Designing a nanobody against a transglycosylase SLT domain

The target is a transglycosylase SLT domain-containing protein from a marine sediment metagenome: MALGGTVSYTALGEIVAGYDWPTNEAFQVVDCESRWNPLAVSWAGSRGLMQLMPVHAWRFAARGWDYWTDVFVPERNVAIGYELWLEQGWIPWDCY

The starting nanobody, numbered sequentially like the target, is: EVQLVESGGGLVQAGGSLRLSCVASGISISNDILAWYRQPPGNERDWVATIKGDETYYADSVKGRFTVSRDNAKNTLYLQMNSLEPEDTATYYCWDENRRIWGQGTLVTVSS

A model of the two together, with the target as the first chain:
């Protein structure tokens, strides 16, 4: 049974494309990391659209967010992913 | 050899205090994002506190009771834990985010 069986890929794509990273690279990373599923959880514990690990919880807290719930909110997940990209490029994502 | 080594854990009564140290060797931590995590018995590692430059961040469960700091001259990260509660019982680990290395942990047991 698929959660949110009518997920709008246009809306998710617009969120990702709203940042000034190379769009085609970001789309490739999101597709490989979560298959565009904002509720994805990996065996290693990475979560959400960009598969962020719990070690990034402080980044959520800095914005008044809670990692354990907000990592699954596409806008918030991608905002934190962009913060990481500004710091380290695509190094944090093995899918690149 | 590069490693992070925690110390300062032990048995303490509820309401007590402990100061944990994490000494880095083989690397300099002065420009790194550093954090404390804890793993309660039978549970996953939970985030406790992070220091980035002069900014500090805390999990809600420890705000007001724990303080993270570092001394770059001693290449050491600290966690001051006050008003300890039995639910703070865990193995505490330091984490260097930039280098993606964990320490080996120090056990804190808080008895009622």
């Amino acid at each position: 049974m698929a959660l949110g069986g009518t997920v709008s890929y246009t809306a998710l794509g617009e969120i990702v494309a709203g940042y000034d990273w190379p769009t085609n690279e970001a789309f490739q990373v999101v597709d490989c990391e979560s298959r565009w599923n904002p509720l994805a959880v990996s065996w290693a514990g990475s979560r959400g659209l960009m598969q962020l690990m719990p070690v990034h919880a402080w980044r959520f807290a800095a914005r008044g967010w809670d990692y354990w719930t907000d990592v699954f909110v596409p806008e918030r997940n991608v905002a934190i992913g962009y913060e990481l990209w500004l710091e380290q490029g695509w190094i944090p994502w093995d899918c690149y | 050899e590069v490693q992070l080594v925690e110390s300062g854990g032990g048995l303490v009564q509820a309401g007590g205090s402990l100061r944990l140290s994490c000494v880095a060797s083989g690397i300099s931590i002065s420009n790194d994002i550093l954090a404390w995590y804890r793993q309660p018995p039978g549970n996953e590692r939970d985030w406790v506190a992070t220091i980035k430059g002069d900014e500090t961040y805390y999990a809600d469960s420890v705000k007001g009771r724990f303080t993270v700091s570092r001394d770059n001259a001693k290449n050491t990260l600290y966690l001051q834990m006050n008003s300890l509660e039995p639910e703070d019982t865990a193995t505490y680990y330091c984490w260097d985010e930039n280098r993606r290395i964990w320490g080996q942990g120090t056990l804190v047991t808080v008895s009622s």

All structures and binding effects described here come from computation rather than experiment.

Round 1 makes the replacement R100->Q in the nanobody's CDR3, where the arginine grazes target Q88, I91 and P92. Predicted binding is essentially unchanged, and the starting design remains the incumbent, the best so far. The glutamine finds no lasting contact, suggesting that the arginine contributes little.

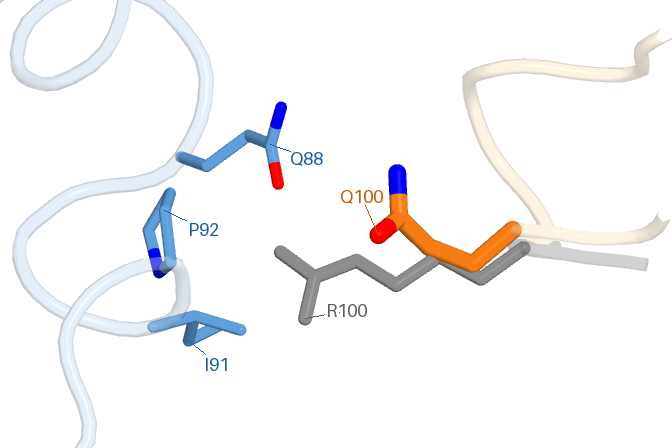
R100->Q near target Q88, I91 and P92, with the old side chain gray, the new one orange and target residues blue. These views use one predicted model apiece and draw its polar contacts as dashes; the description keeps to bonds found in a majority of the models.

Round 2 combines K52->F in CDR2 with E97->F in CDR3. K52 lies against target W58 and forms a salt bridge with target E87, despite the like-charged R59 nearby. E97 hydrogen-bonds to W58 and forms a salt bridge with R59. The variant is predicted to bind worse and is discarded. It has no reliable modelled position, plausibly because phenylalanine can sustain neither charge pair.

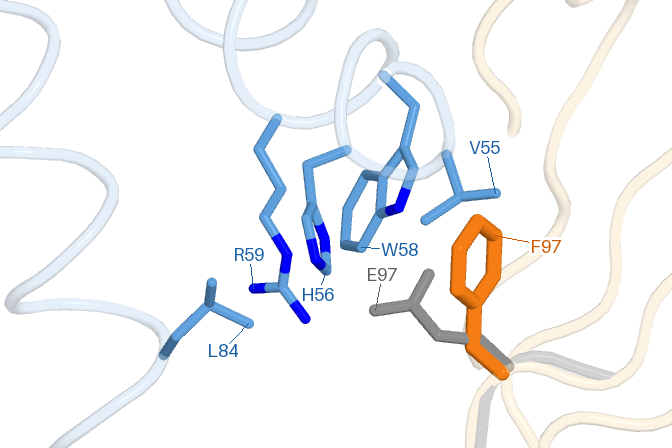
E97->F, overlaid on the incumbent's pose, near target H56, W58 and R59.

Round 3 tries I33->W in CDR1, where isoleucine rests on target W58, together with E97->M at the partner of target R59. The predicted effect is negative, so neither is kept. Placement is again uncertain. Methionine lacks the charge and tryptophan may crowd the site, but their effects cannot be separated.

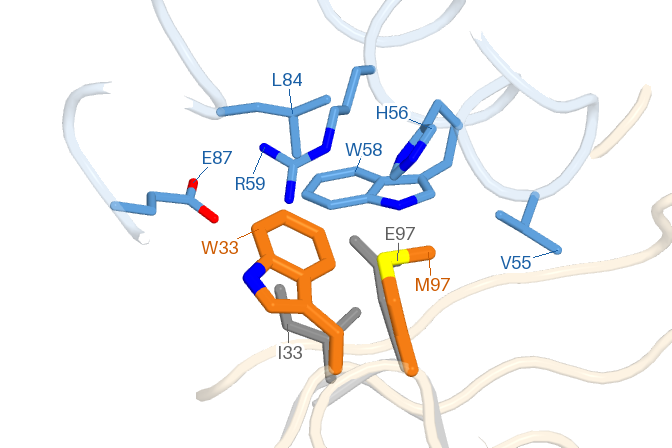
I33->W and E97->M, overlaid on the incumbent's pose, near target W58, R59 and E87.

Round 4 changes only T50->V, at a CDR2 position touching target W58. This is computed to be strongly favorable, and the variant becomes the incumbent. Valine touches the same tryptophan. It has nearly the shape of threonine, with a methyl in place of the hydroxyl, so the gain probably comes from no longer burying a polar group against the ring.

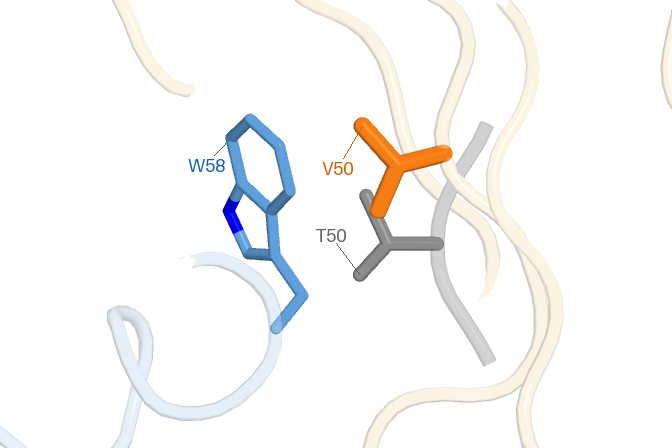
T50->V beside target W58.

Round 5 pairs I33->N with E97->Q. In the new incumbent, I33 only brushes target W58, R59 and E87, while E97 keeps its bonds to W58 and R59 and sits near the like-charged E87. The variant is expected to be a much weaker binder and is dropped. No dependable complex emerges. Glutamine preserves size but not charge, which may matter, though the polar asparagine could equally be responsible.

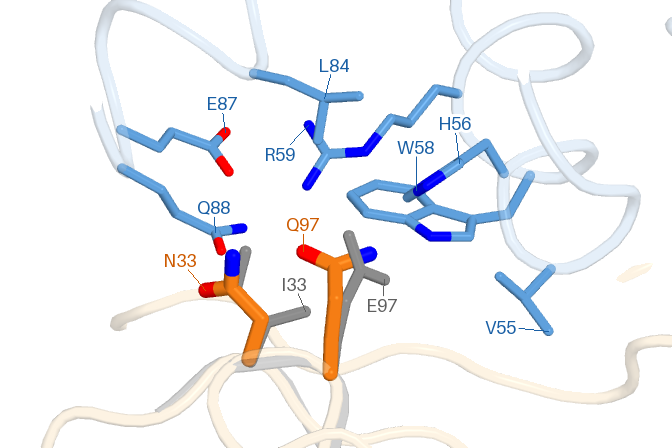
I33->N and E97->Q, overlaid on the incumbent's pose, near target W58, R59 and E87.

Round 6 introduces I33->Q and R100->G. Both old residues make light contact, I33 around target W58 and R100 with target I91 and P92. Binding is predicted to be far worse, and the incumbent stands. Q33 brushes the same residues as isoleucine, G100 has no steady partner, and the binder's E97 loses its hydrogen bond to W58. A polar neighbor or a more flexible CDR3 might disturb that bond.

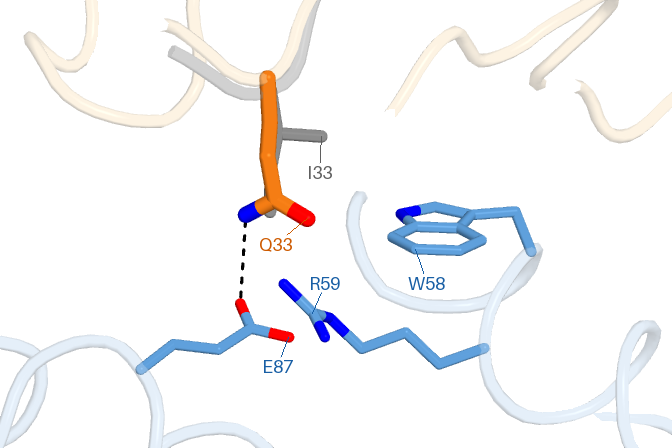
I33->Q near target W58, R59 and E87.

Round 7 tests Y57->W, where the CDR2 tyrosine lies against target W58 and A62, alongside R100->K at the fringe near target I91 and P92. The pair is computed to be unfavorable and is set aside. W57 keeps the tyrosine's partners, K100 grazes target Q88, and the binder's K52 is no longer close to target R59. These contacts do not explain the decline.

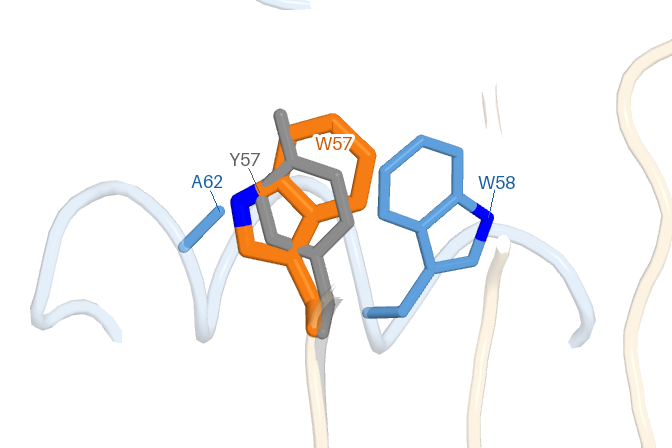
Y57->W beside target W58 and A62.

Round 8 returns to the valine against target W58 with V50->I. The variant is predicted to bind more weakly, so valine stays. Isoleucine still meets W58 and is also nonpolar and branched, which suggests that its extra carbon fits poorly in a snug space.

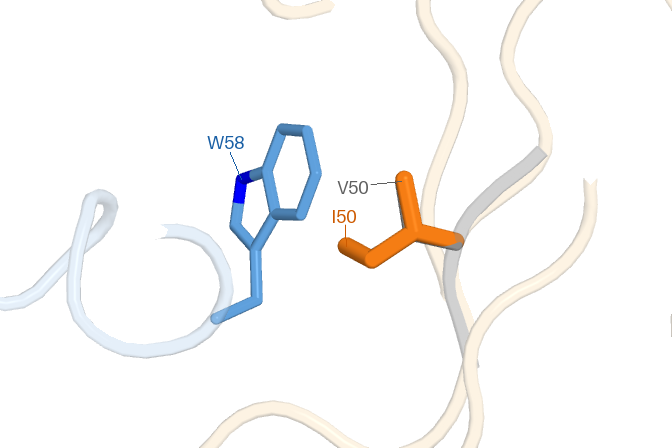
V50->I beside target W58.

Round 9 combines V50->A, at the same W58 contact, with W95->S, where the CDR3 tryptophan covers target V55. The predicted effect is strongly negative, and both are rejected. The nanobody cannot be placed with confidence. Shrinking both side chains probably strips away too much nonpolar surface.

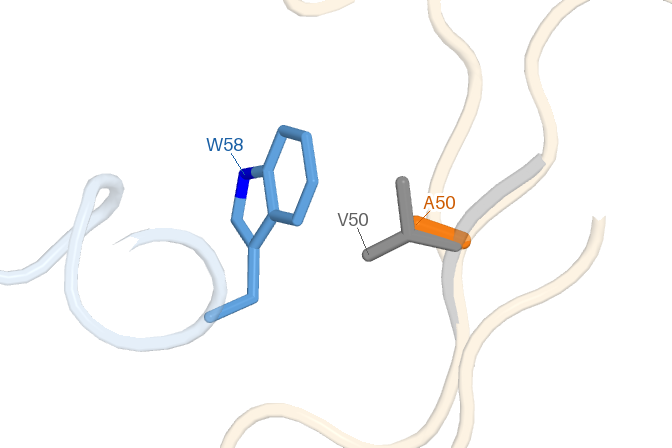
V50->A, overlaid on the incumbent's pose, beside target W58.

Round 10 makes Y57->F and W95->F. The tyrosine contacts target W58 and A62, and the tryptophan contacts target V55. This variant is expected to be a stronger binder and becomes the incumbent, with both replacements. Each phenylalanine retains its predecessor's partners. Smaller rings without polar groups may suit these nonpolar surfaces, although neither replacement can be credited alone.

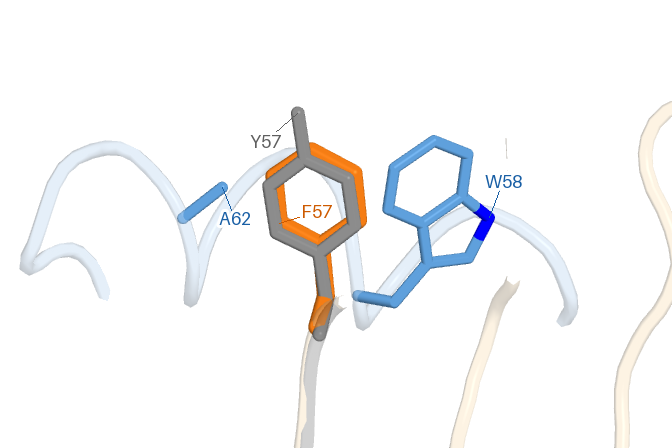
Y57->F beside target W58 and A62.

Round 11 applies K52->Q and E97->I to the residues that form salt bridges with target E87 and R59, respectively. The variant is predicted to bind much worse and is not retained. Its orientation is unresolved. As in round 2, both charges are gone, and a polar but neutral residue at 52 does not rescue the combination.

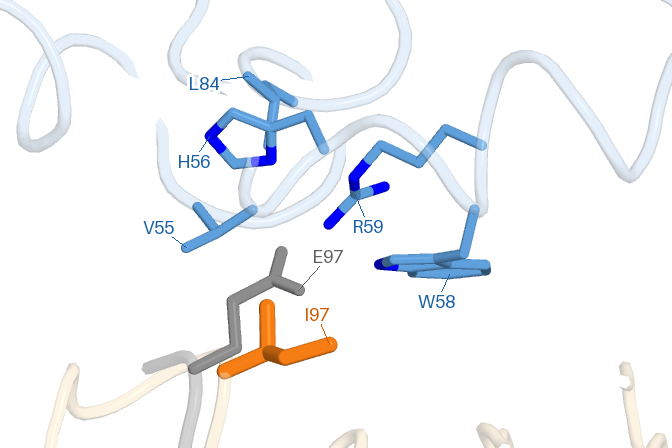
E97->I near target H56, W58 and R59.

Round 12 introduces N98->F and R100->W in CDR3. N98 has no consistent target contact, and R100 only skims target I91 and P92. The predicted effect is positive, and both enter the incumbent. F98 now lies against target E87 and Q88, while W100 reaches target M53 and V55. The rings probably help by burying more surface from underused positions, though their separate shares are unknown.

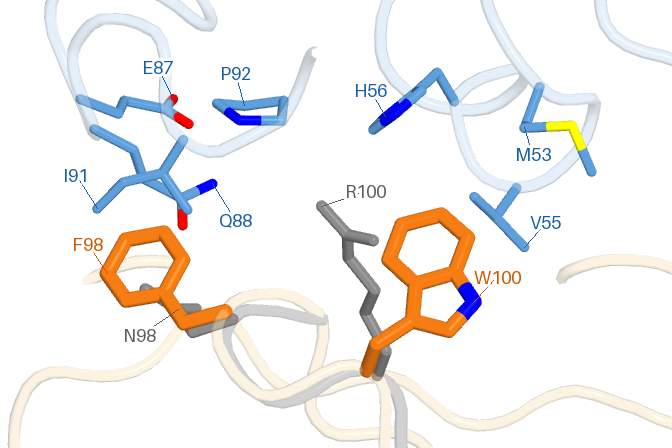
N98->F and R100->W near target M53, V55, E87 and Q88.

Round 13 pairs V50->T, at the target W58 contact, with E97->D. Besides bonding to W58 and R59, E97 now touches and hydrogen-bonds to target H56. The combination is computed to be highly unfavorable and is abandoned. No credible binding arrangement is found. Aspartate keeps the charge but may be too short, while threonine reverses the gain of round 4 and so clouds the interpretation.

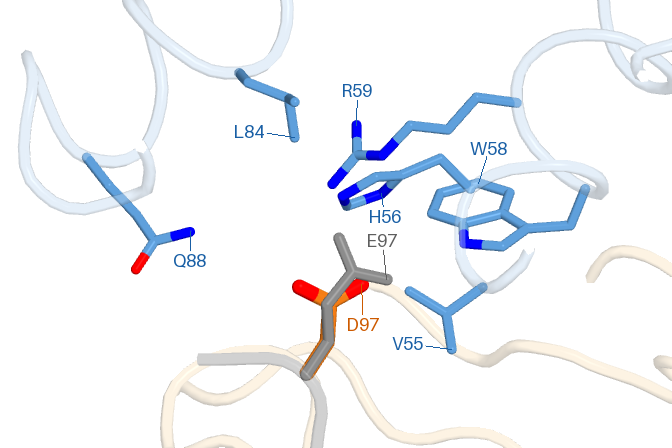
E97->D, overlaid on the incumbent's pose, near target H56, W58 and R59.

Round 14 tries F95->L and F98->W, whose phenylalanines contact target V55 and target E87 and Q88, respectively. Much weaker binding is predicted, so both phenylalanines stay. L95 hardly reaches V55, and W98 keeps only Q88. Elsewhere in the binder, W102 loses V55, and E97 shifts its packing from target H56 to W58 and moves away from E87. The replacements seem to loosen the fit beyond their own positions.

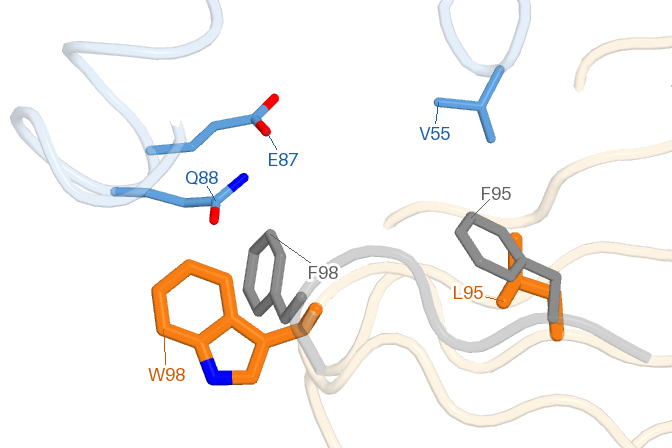
F95->L and F98->W near target V55, E87 and Q88.

Round 15 makes the single replacement I33->A, where isoleucine again rests on target W58. The variant is expected to be a far weaker binder and is discarded. Its placement becomes unreliable, which shows that position 33 matters in its own right in these models. Alanine probably leaves a gap beside the tryptophan.

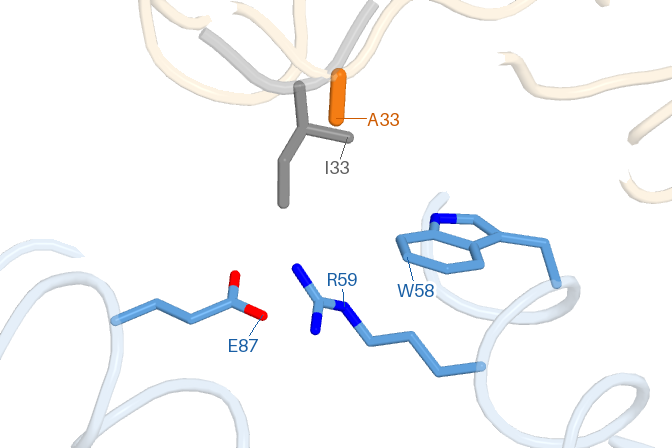
I33->A near target W58, R59 and E87.

Round 16 combines I33->Y, next to target W58, with K52->F, at the lysine that touches and charge-pairs with target E87. The predicted effect is sharply negative, and the incumbent is unchanged. The complex is poorly defined even though the binder's E97 is intact. Crowding by the rings, loss of the salt bridge, or both could account for this.

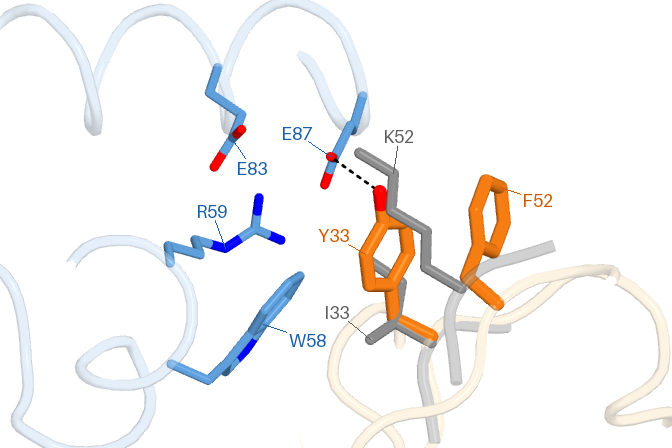
I33->Y and K52->F near target W58, R59 and E87.

Round 17 tests V50->M, against target W58, with E97->H, at the glutamate bonded to target H56, W58 and R59. The variant is predicted to bind far more weakly and is rejected. It settles into no trustworthy position. Methionine may be too long for the space, and histidine offers R59 no negative charge.

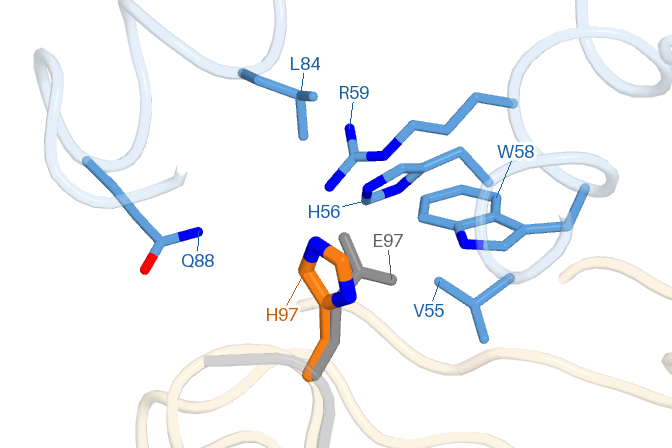
E97->H, overlaid on the incumbent's pose, near target H56, W58 and R59.

The best design overall is the incumbent from round 12, carrying T50->V, Y57->F, W95->F, N98->F and R100->W. It is predicted to bind much more tightly than the starting nanobody, with a confidently modelled interface. Its sequence is: EVQLVESGGGLVQAGGSLRLSCVASGISISNDILAWYRQPPGNERDWVAVIKGDETFYADSVKGRFTVSRDNAKNTLYLQMNSLEPEDTATYYCFDEFRWIWGQGTLVTVSS

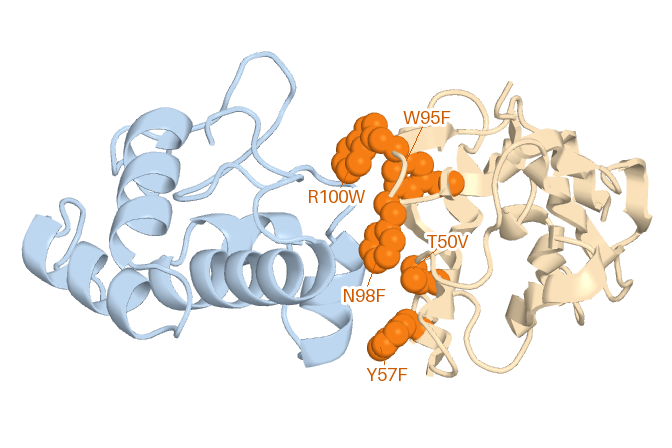
The final complex, with the target pale blue, the nanobody pale orange and the side chains that differ from the start as orange spheres.

The predictions favor a closely fitted nonpolar surface around the target's helical W58, supplied by binder I33, W47, V50 and F57. Size matters here: valine is preferred to threonine or isoleucine at 50, and isoleucine to alanine at 33. Around the target's loop residue V55, they favor aromatic side chains, namely binder Y37, F95, W100 and W102, with Y37 also hydrogen-bonding to the V55 backbone. Binder F98 extends the contact to target E87 and Q88. The framework residues Y37, W47 and W102 are never varied, so their importance is inferred from contacts alone.

The predictions also favor keeping binder E97, which engages target H56, W58 and R59, and binder K52, opposite target E87. Every variant altering either is computed to be unfavorable, although each carries a second replacement. The changes to avoid, on this evidence, are removing those charges, placing polar or oversized groups against target W58, and thinning the aromatic cover over target V55.